Mutating a minibinder against a UBC core domain

The binder covered an exposed edge of the target's beta sheet, the adjoining sheet face and loop, and a largely hydrophobic stretch of a neighbouring helix. The target was a eukaryotic UBC core domain-containing protein, and the binder was a 77-residue minibinder.

Target sequence: MTDVTLYGPPDTDYSGGLFIAILTFTKDYPFEPPTMCFQSRMWHPNIYKDGKVCISILHKPEEDDMGYEHIDERWSPAQSVHSVLLSVIGMLGSPNDESPANVDAAKMLREDRKAYKREVQRCVERSLEM

Starting binder sequence: DQVELIAKFIKLFDPDGTLTYRFEPLKKNIYVIHIENKNGNSVFFVFVSESDTKKGRVFTRDFLRPFRRKLERLESR

Backbone model:
């Protein structure tokens, strides 16, 4: 297990937050991706409510073969922890609400952006208490 | 330069050199600090560096104090 402390990017709604996540590697790493789970409470379309991160780099190519081939970069043994962390930073600034892990956060982002920002701000404040 | 300040802080925190650390740029102004203790336990810190506008008390409160707590936990592992 590898601890990650992510300082919320200043150009995002997560600015000022101090978010804690855990990378977990299986015995099949690097042929299988790690999993990443936030321990801090997060509100984001691409993070499950239990904290698990759902982005393309954490999925092997064969896990979703039937979409159009505009597939974002998937896991390969050439990927690294740094590739994952860069993708997570990008995810925070550019949520993908088309295939949400948290459908409530995705709906809020589409339909009530002020409420979305309030929930994220609550996460920022809570992260500073850990 | 924030990277230099953080590196000086690590030297003061760990004078015996029991931690190893690397600063690695992910993208312009986005950095990872990878720190390992002698038992192979590690933590990653990910941050976006800002201009010099956040120095002194604000930098200490918002970056260094949480950073120090994580280093203390790592050292105990």
């Amino acid at each position: 297990m590898t601890d990650v402390t992510l300082y919320g990017p200043p150009d995002t709604d997560y600015s000022g937050g101090l978010f804690i996540a855990i990378l977990t590697f299986t015995k099949d790493y690097p042929f299988e991706p790690p999993t990443m789970c936030f321990q801090s409470r997060m509100w984001h379309p691409n993070i499950y409510k239990d904290g698990k991160v759902c982005i393309s780099i954490l999925h092997k190519p064969e896990e979703d073969d039937m979409g159009y081939e505009h597939i974002d970069e998937r896991w390969s043994p050439a990927q690294s922890v740094h590739s994952v962390l860069l993708s997570v930073i990008g995810m925070l600034g550019s949520p993908n609400d088309e295939s949400p892990a948290n459908v409530d956060a995705a709906k809020m982002l589409r339909e009530d952006r002020k409420a979305y920002k309030r929930e994220v701000q609550r996460c920022v404040e809570r992260s500073l208490e850990m | 330069d924030q990277v230099e300040l953080i590196a000086k802080f690590i030297k003061l925190f760990d004078p015996d050199g029991t931690l190893t650390y690397r600063f690695e740029p992910l993208k312009k102004n986005i950095y990872v600090i990878h720190i390992e203790n002698k038992n192979g336990n590690s933590v990653f810190f990910v941050f976006v560096s800002e201009s010099d506008t956040k120095k002194g008390r604000v930098f200490t409160r918002d970056f260094l104090r949480p950073f120090r707590r994580k280093l203390e936990r790592l050292e105990s592992r």

In the starting design, the binder's third strand paired with the sheet edge, with F44 and V46 making backbone hydrogen bonds to target D3, T5 and Y7. Its first two strands met the helix bearing target H82, L85 and L86, and its second helix lay across target Y7, L18 and I20.

Nothing here was measured: the structures and the effects of the mutations were all computed. Each mutant was built from the current lead, the best binder so far, beginning with the starting design.

1. The mutant with V to T at position 32 and F to I at position 44 showed reduced predicted binding. On the second strand, the more polar T32 only grazed target H82 and L85, where valine had packed. I44 kept the backbone pairing but lost target V4 and V81. Either loss of packing could have been responsible.

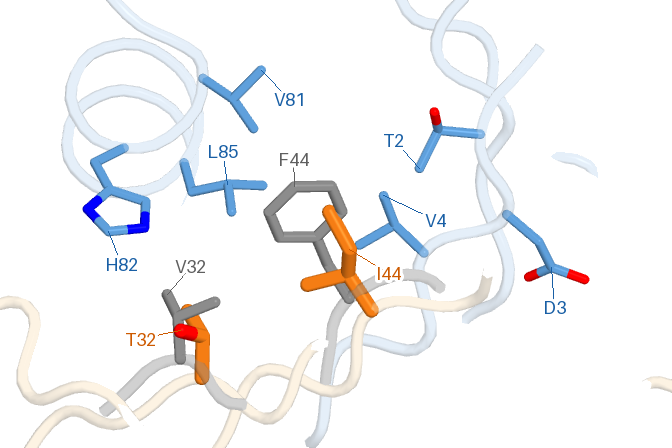
V to T at position 32 and F to I at position 44 near target V4, V81, H82 and L85, with old side chains gray, new ones orange and target residues blue. Dashes in these pictures mark polar contacts in a single prediction; the text follows the consensus of the predictions, so the two can differ.

2. Between the current lead and the mutant with P to K at position 66, the better predicted binder was the lead. In the second helix, lysine kept proline's contact with target L18, reached target M130 and hydrogen-bonded to the backbones of target L18 and S127. Binder F63 lost its backbone hydrogen bond to target Y7, but the contacts did not clearly explain the decline.

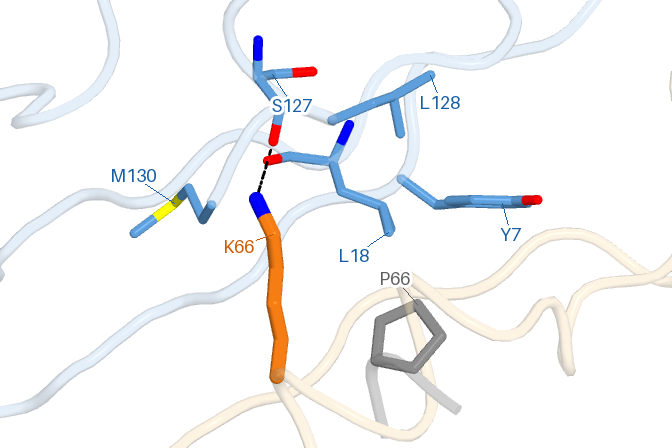
P to K at position 66, with target Y7, L18, S127 and M130.

3. Given E to D at position 24 and F to L at position 45, the mutant was expected to fall short of the current lead. D24, on the first strand, retained the hydrogen bond to target H82, while L45 kept target T5 and added target Y7. No contact disappeared, though a flat aromatic ring may have suited the sheet face better than leucine.

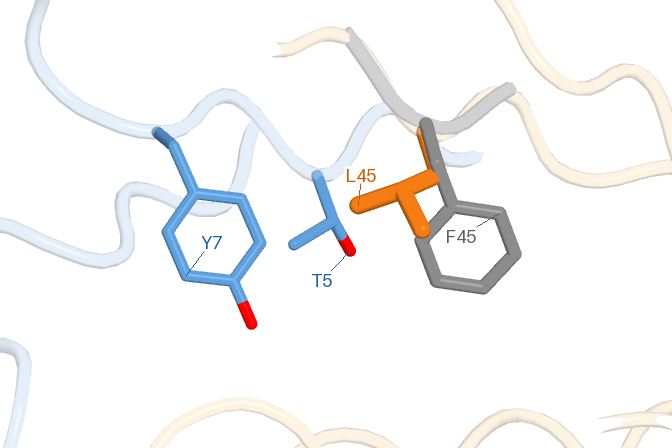
F to L at position 45, with target T5 and Y7.

4. Swapped into the current lead, K to Y at position 70 left predicted binding about the same, and was not kept. This helix position traded target I20 for target T5. Binder F45 gained packing while V32 and V46 lost some, so the changes may have cancelled out.

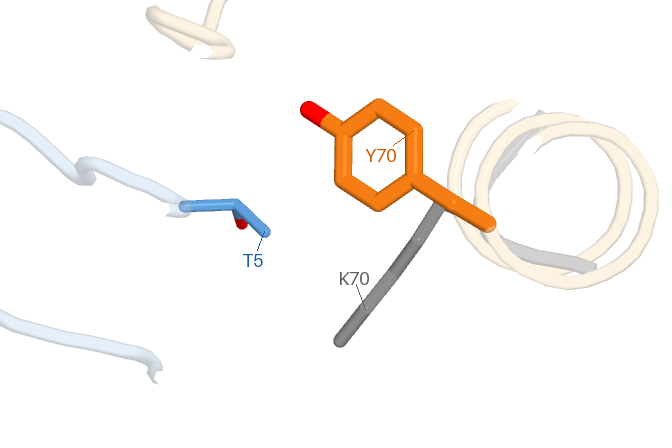
K to Y at position 70 near target T5, with the old binder laid onto the new pose.

5. The mutant with V to F at position 43 and F to Y at position 47 showed weaker predicted binding. Both third-strand residues kept their partners, target D3 and Y7 respectively, so the added bulk reached nothing new. Contacts shifted elsewhere, with binder L26 losing target L85, but neither mutation could be singled out.

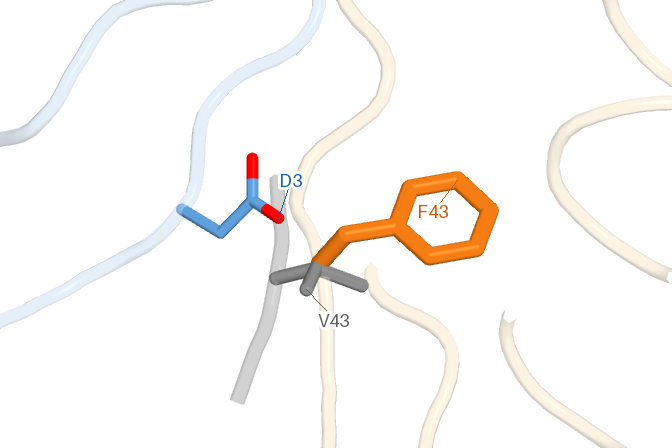
V to F at position 43, with target D3.

6. Between the current lead and the mutant with N to K at position 41 and V to A at position 48, the prediction favored the mutant, which became the lead. Position 41 made no lasting target contact in either form. A48 kept target P10 but lost target P9, and the hydrogen bond to target H82 passed from binder E24 to the backbone of P25. These shifts offered no clear reason for the gain.

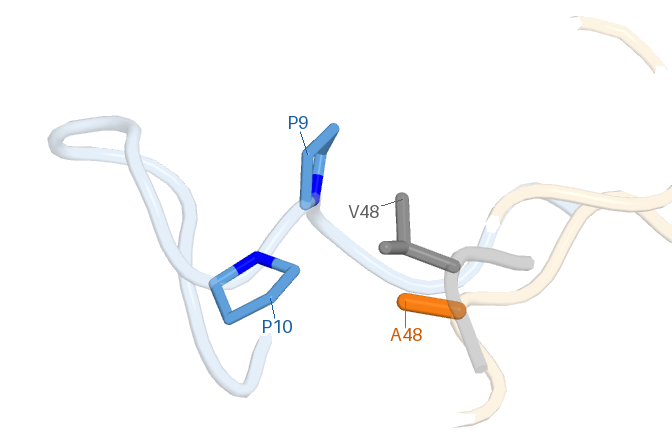
V to A at position 48, with target P9 and P10.

7. With F to A at position 45 and K to L at position 70, the mutant was expected to bind less well than the current lead. Alanine hardly reached target T5, where the ring had rested. L70 settled against the acidic target D3, which lysine had only brushed. Losing the ring was a plausible cost, consistent with mutant 3, although neither mutant isolated it.

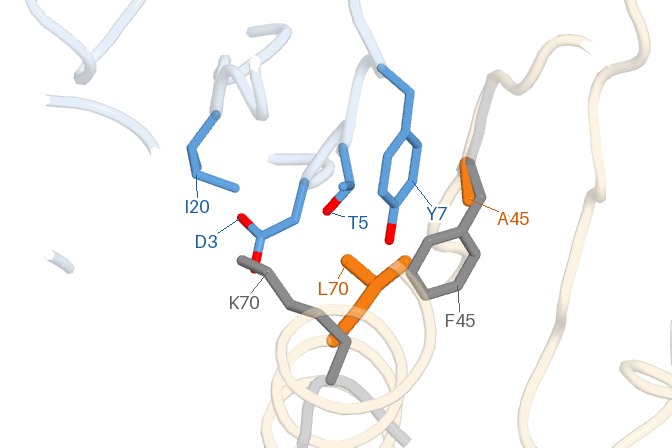
F to A at position 45 and K to L at position 70, with target D3, T5, Y7 and I20.

8. Introducing L to I at position 26 boosted predicted binding, and the mutation was carried forward. This first-strand residue kept target H82 and L86 but released target L85. Binder E24 took back the hydrogen bond to target H82 from P25, and V32 packed against the same histidine. Beta-branched isoleucine suits strands and may have seated its neighbours better.

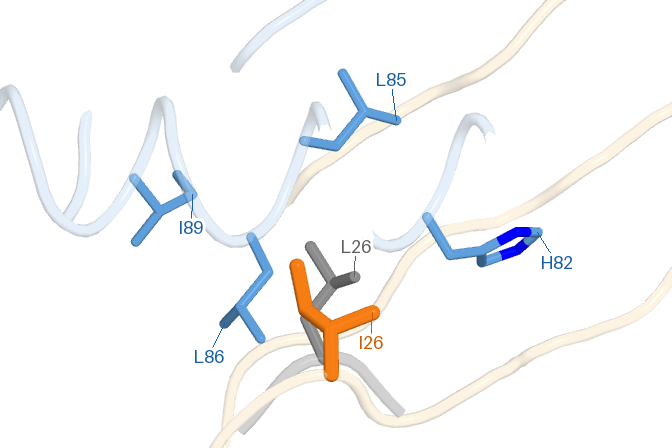
L to I at position 26, with target H82, L85, L86 and I89.

9. The mutant with F to I at position 44 and K to V at position 70 showed improved predicted binding and became the current lead. I44 kept its backbone bonds but gave up target V4, V81 and L85. V70 packed against target T5 and L18, replacing a scarcely engaged lysine, and binder I30 gained target L86 and I89. This new hydrophobic packing may have outweighed the losses. I44 had also appeared in mutant 1, a reminder that a poor combination need not condemn each of its parts.

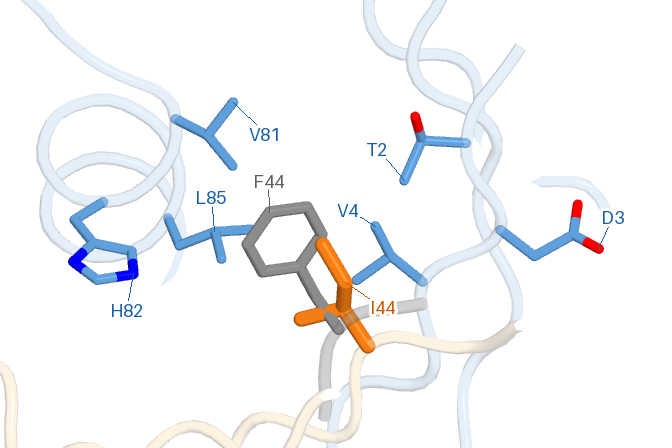
F to I at position 44, with target T2, V4, V81 and L85.

10. Between the current lead and the mutant with F to L at position 63 and R to A at position 77, neither was predicted to bind clearly better, so the lead stayed. L63 sat against target Y7, which phenylalanine had only skimmed, while the terminal A77 lost the salt bridge to target D3. Gain and loss may have balanced.

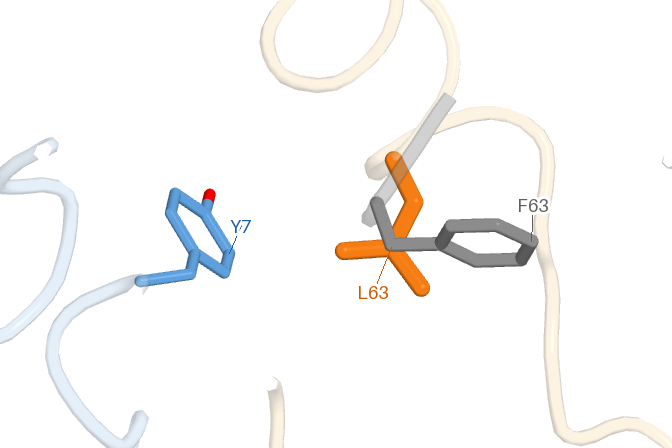
F to L at position 63, with target Y7.

11. Given D to M at position 62, R to F at position 69 and R to Y at position 73, the mutant was expected to fall far short of the current lead. Along the second helix, M62 lost a backbone hydrogen bond to target Y7, and F69 lost the bond to the backbone of target L128. F69 gained target T5, I20 and M130, and Y73 kept target I20 while hydrogen-bonding to target D3. The new contacts apparently could not make up for the original polar side chains.

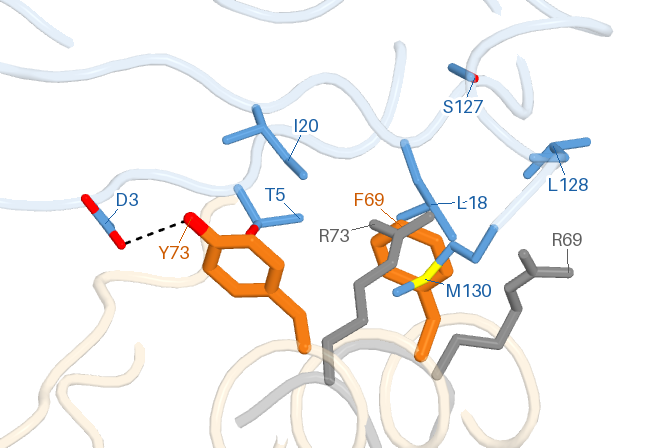
R to F at position 69 and R to Y at position 73, with target D3, L18, I20, L128 and M130.

12. Placed in the current lead, K to A at position 27, A to R at position 48 and R to K at position 77 hardly altered predicted binding, and were not kept. A27 still touched target L86, and K77 preserved the salt bridge to target D3. R48 packed against target P9 and formed a salt bridge with target D11, perhaps worth little because water competes for exposed charges.

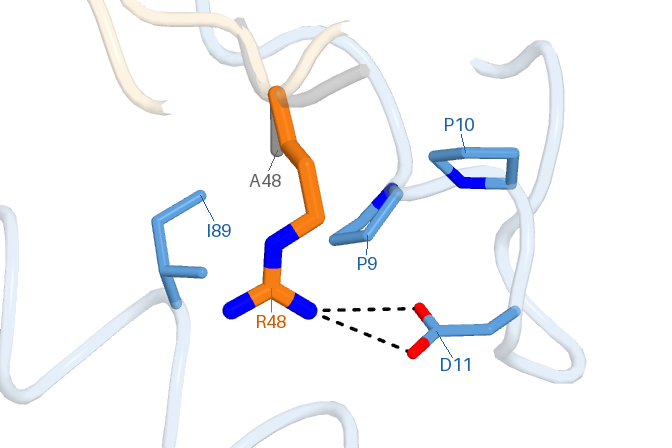
A to R at position 48, with target P9, P10 and D11.

13. The mutant with V to A at position 46, S to A at position 49 and R to K at position 69 showed essentially unchanged predicted binding, leaving the current lead in place. A46 lost target L6 and L85 but kept its backbone bonds, suggesting that pairing mattered more here than bulk. Loop position 49 still only brushed target P10, and K69 reproduced arginine's contacts.

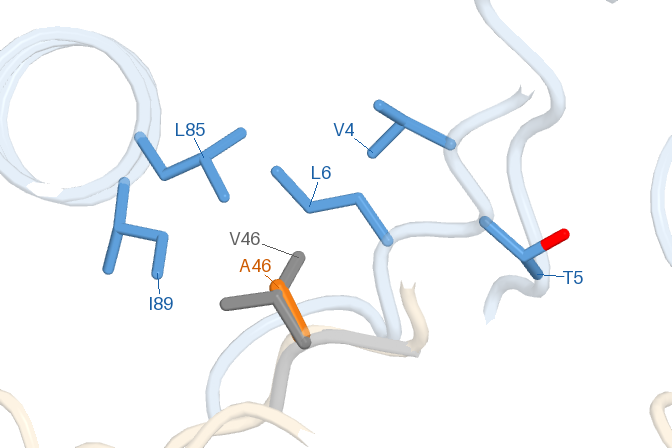
V to A at position 46, with target T5, L6 and L85.

14. Of the current lead and the mutant with I to T at position 26 and F to V at position 45, the lead was the better predicted binder. T26 lost target L86, V45 lost target T5, and binder R69 stopped packing against target L18 and L128. New backbone hydrogen bonds elsewhere apparently did not offset the thinner hydrophobic cover.

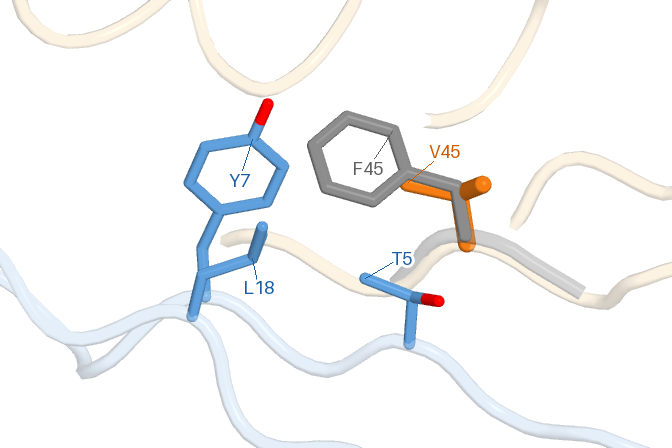
F to V at position 45, with target T5, Y7 and L18.

15. With I to L at position 30, E to Q at position 50 and R to L at position 77, the mutant was expected to trail the current lead. On the second strand, L30 kept target I89 but lost target L86. Q50 removed a like charge near target D11, and L77 gave up the salt bridge to target D3, which binder R73 took over. The lost packing at position 30 was one possible cause.

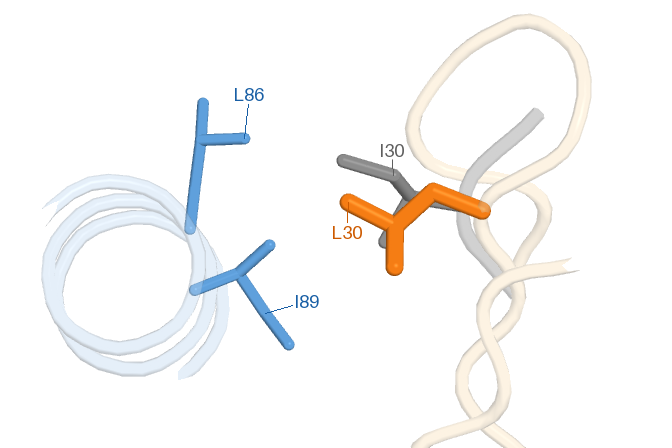
I to L at position 30, with target L86 and I89.

16. Swapping in R to V at position 73 and R to L at position 77 severely impaired predicted binding. Neither new residue held a target contact, so the packing against target I20 and the salt bridge to target D3 both vanished. Unlike in mutant 15, no R73 remained to take over that bridge, which may explain the larger drop.

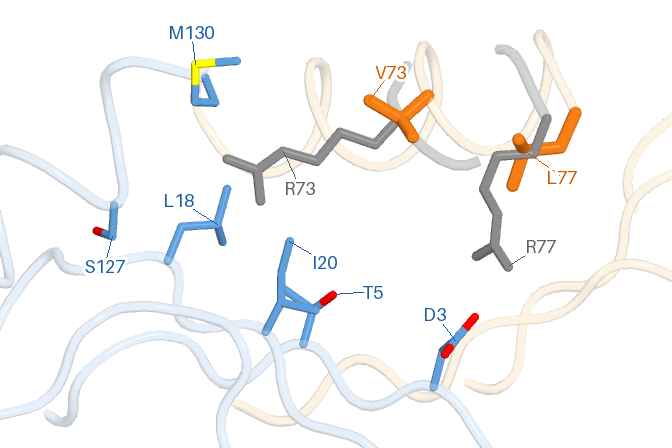
R to V at position 73 and R to L at position 77, with target D3, L18 and I20.

17. The mutant with E to Q at position 24, V to A at position 46 and P to A at position 66 showed stronger predicted binding and became the current lead. Q24 lost the hydrogen bond to target H82, and A46 kept only its backbone pairing. A66 held proline's contacts with target Y7 and L18, while binder V43 gained target V4 and F45 gained target L18. Those gains had also appeared in mutant 13 without benefit. Alanine may have steadied the helix better than proline, but that mutation was not isolated, and lysine there had done worse.

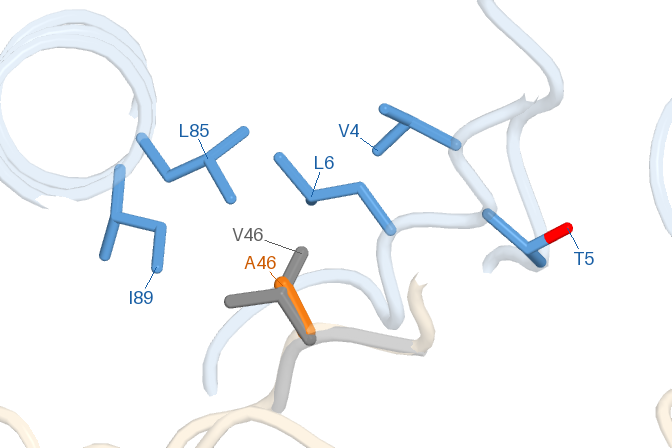
V to A at position 46, with target V4, T5, L6 and L85.

18. Given V to Y at position 43, the mutant was expected to bind far more weakly than the current lead. Y43 kept target D3 but lost target V4, which binder I44 picked up, and V70 lost target L18. Together with mutant 5, this suggested that a large ring fitted poorly at this end of the paired strand.

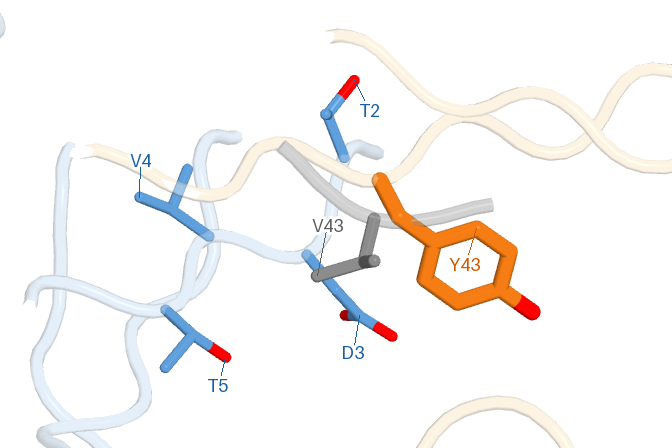
V to Y at position 43, with target T2, D3, V4 and T5.

The best design overall was mutant 17, which also carried the mutations of mutants 6, 8 and 9. It was predicted to bind far better than the starting design, with a confidently modelled interface.

Final binder sequence: DQVELIAKFIKLFDPDGTLTYRFQPIKKNIYVIHIENKNGKSVIFAFASESDTKKGRVFTRDFLRAFRRVLERLESR

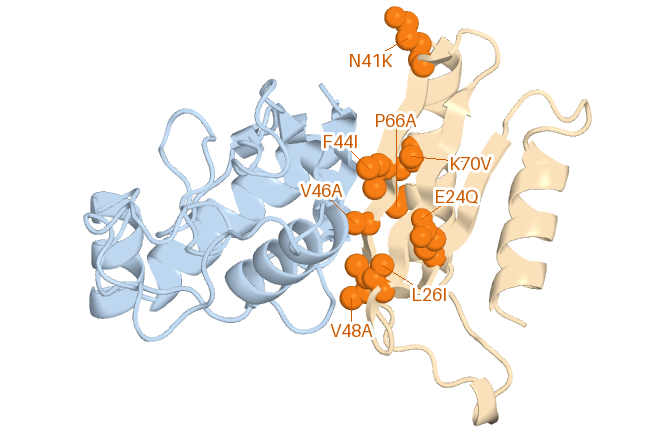
The whole final complex, with the target pale blue, the binder pale orange and side chains that differ from the start as orange spheres.

The predictions favored a binder that paired with the target's sheet edge through the backbone at positions 44 and 46, where isoleucine and alanine sufficed. Alongside, they favored a compact valine at 43 against target D3 and V4, and phenylalanine at 45 across target T5, Y7 and L18. Isoleucines at binder positions 26 and 30 suited the target helix around H82, L86 and I89.

On the binder's second helix, the preferred design placed small nonpolar residues at 66 and 70, near target L18, and long, positively charged ones at 69 and 73, reaching the target backbone at L128 and S127. Arginine or lysine at binder position 77 paired with target D3, although alanine was tolerated in one combination. The predictions argued against an aromatic ring at 43 and lysine at 66. Less certainly, because these mutations came in combinations, they also argued against shrinking F45, putting threonine at 26 or 32, and replacing R73 together with a neighbouring arginine.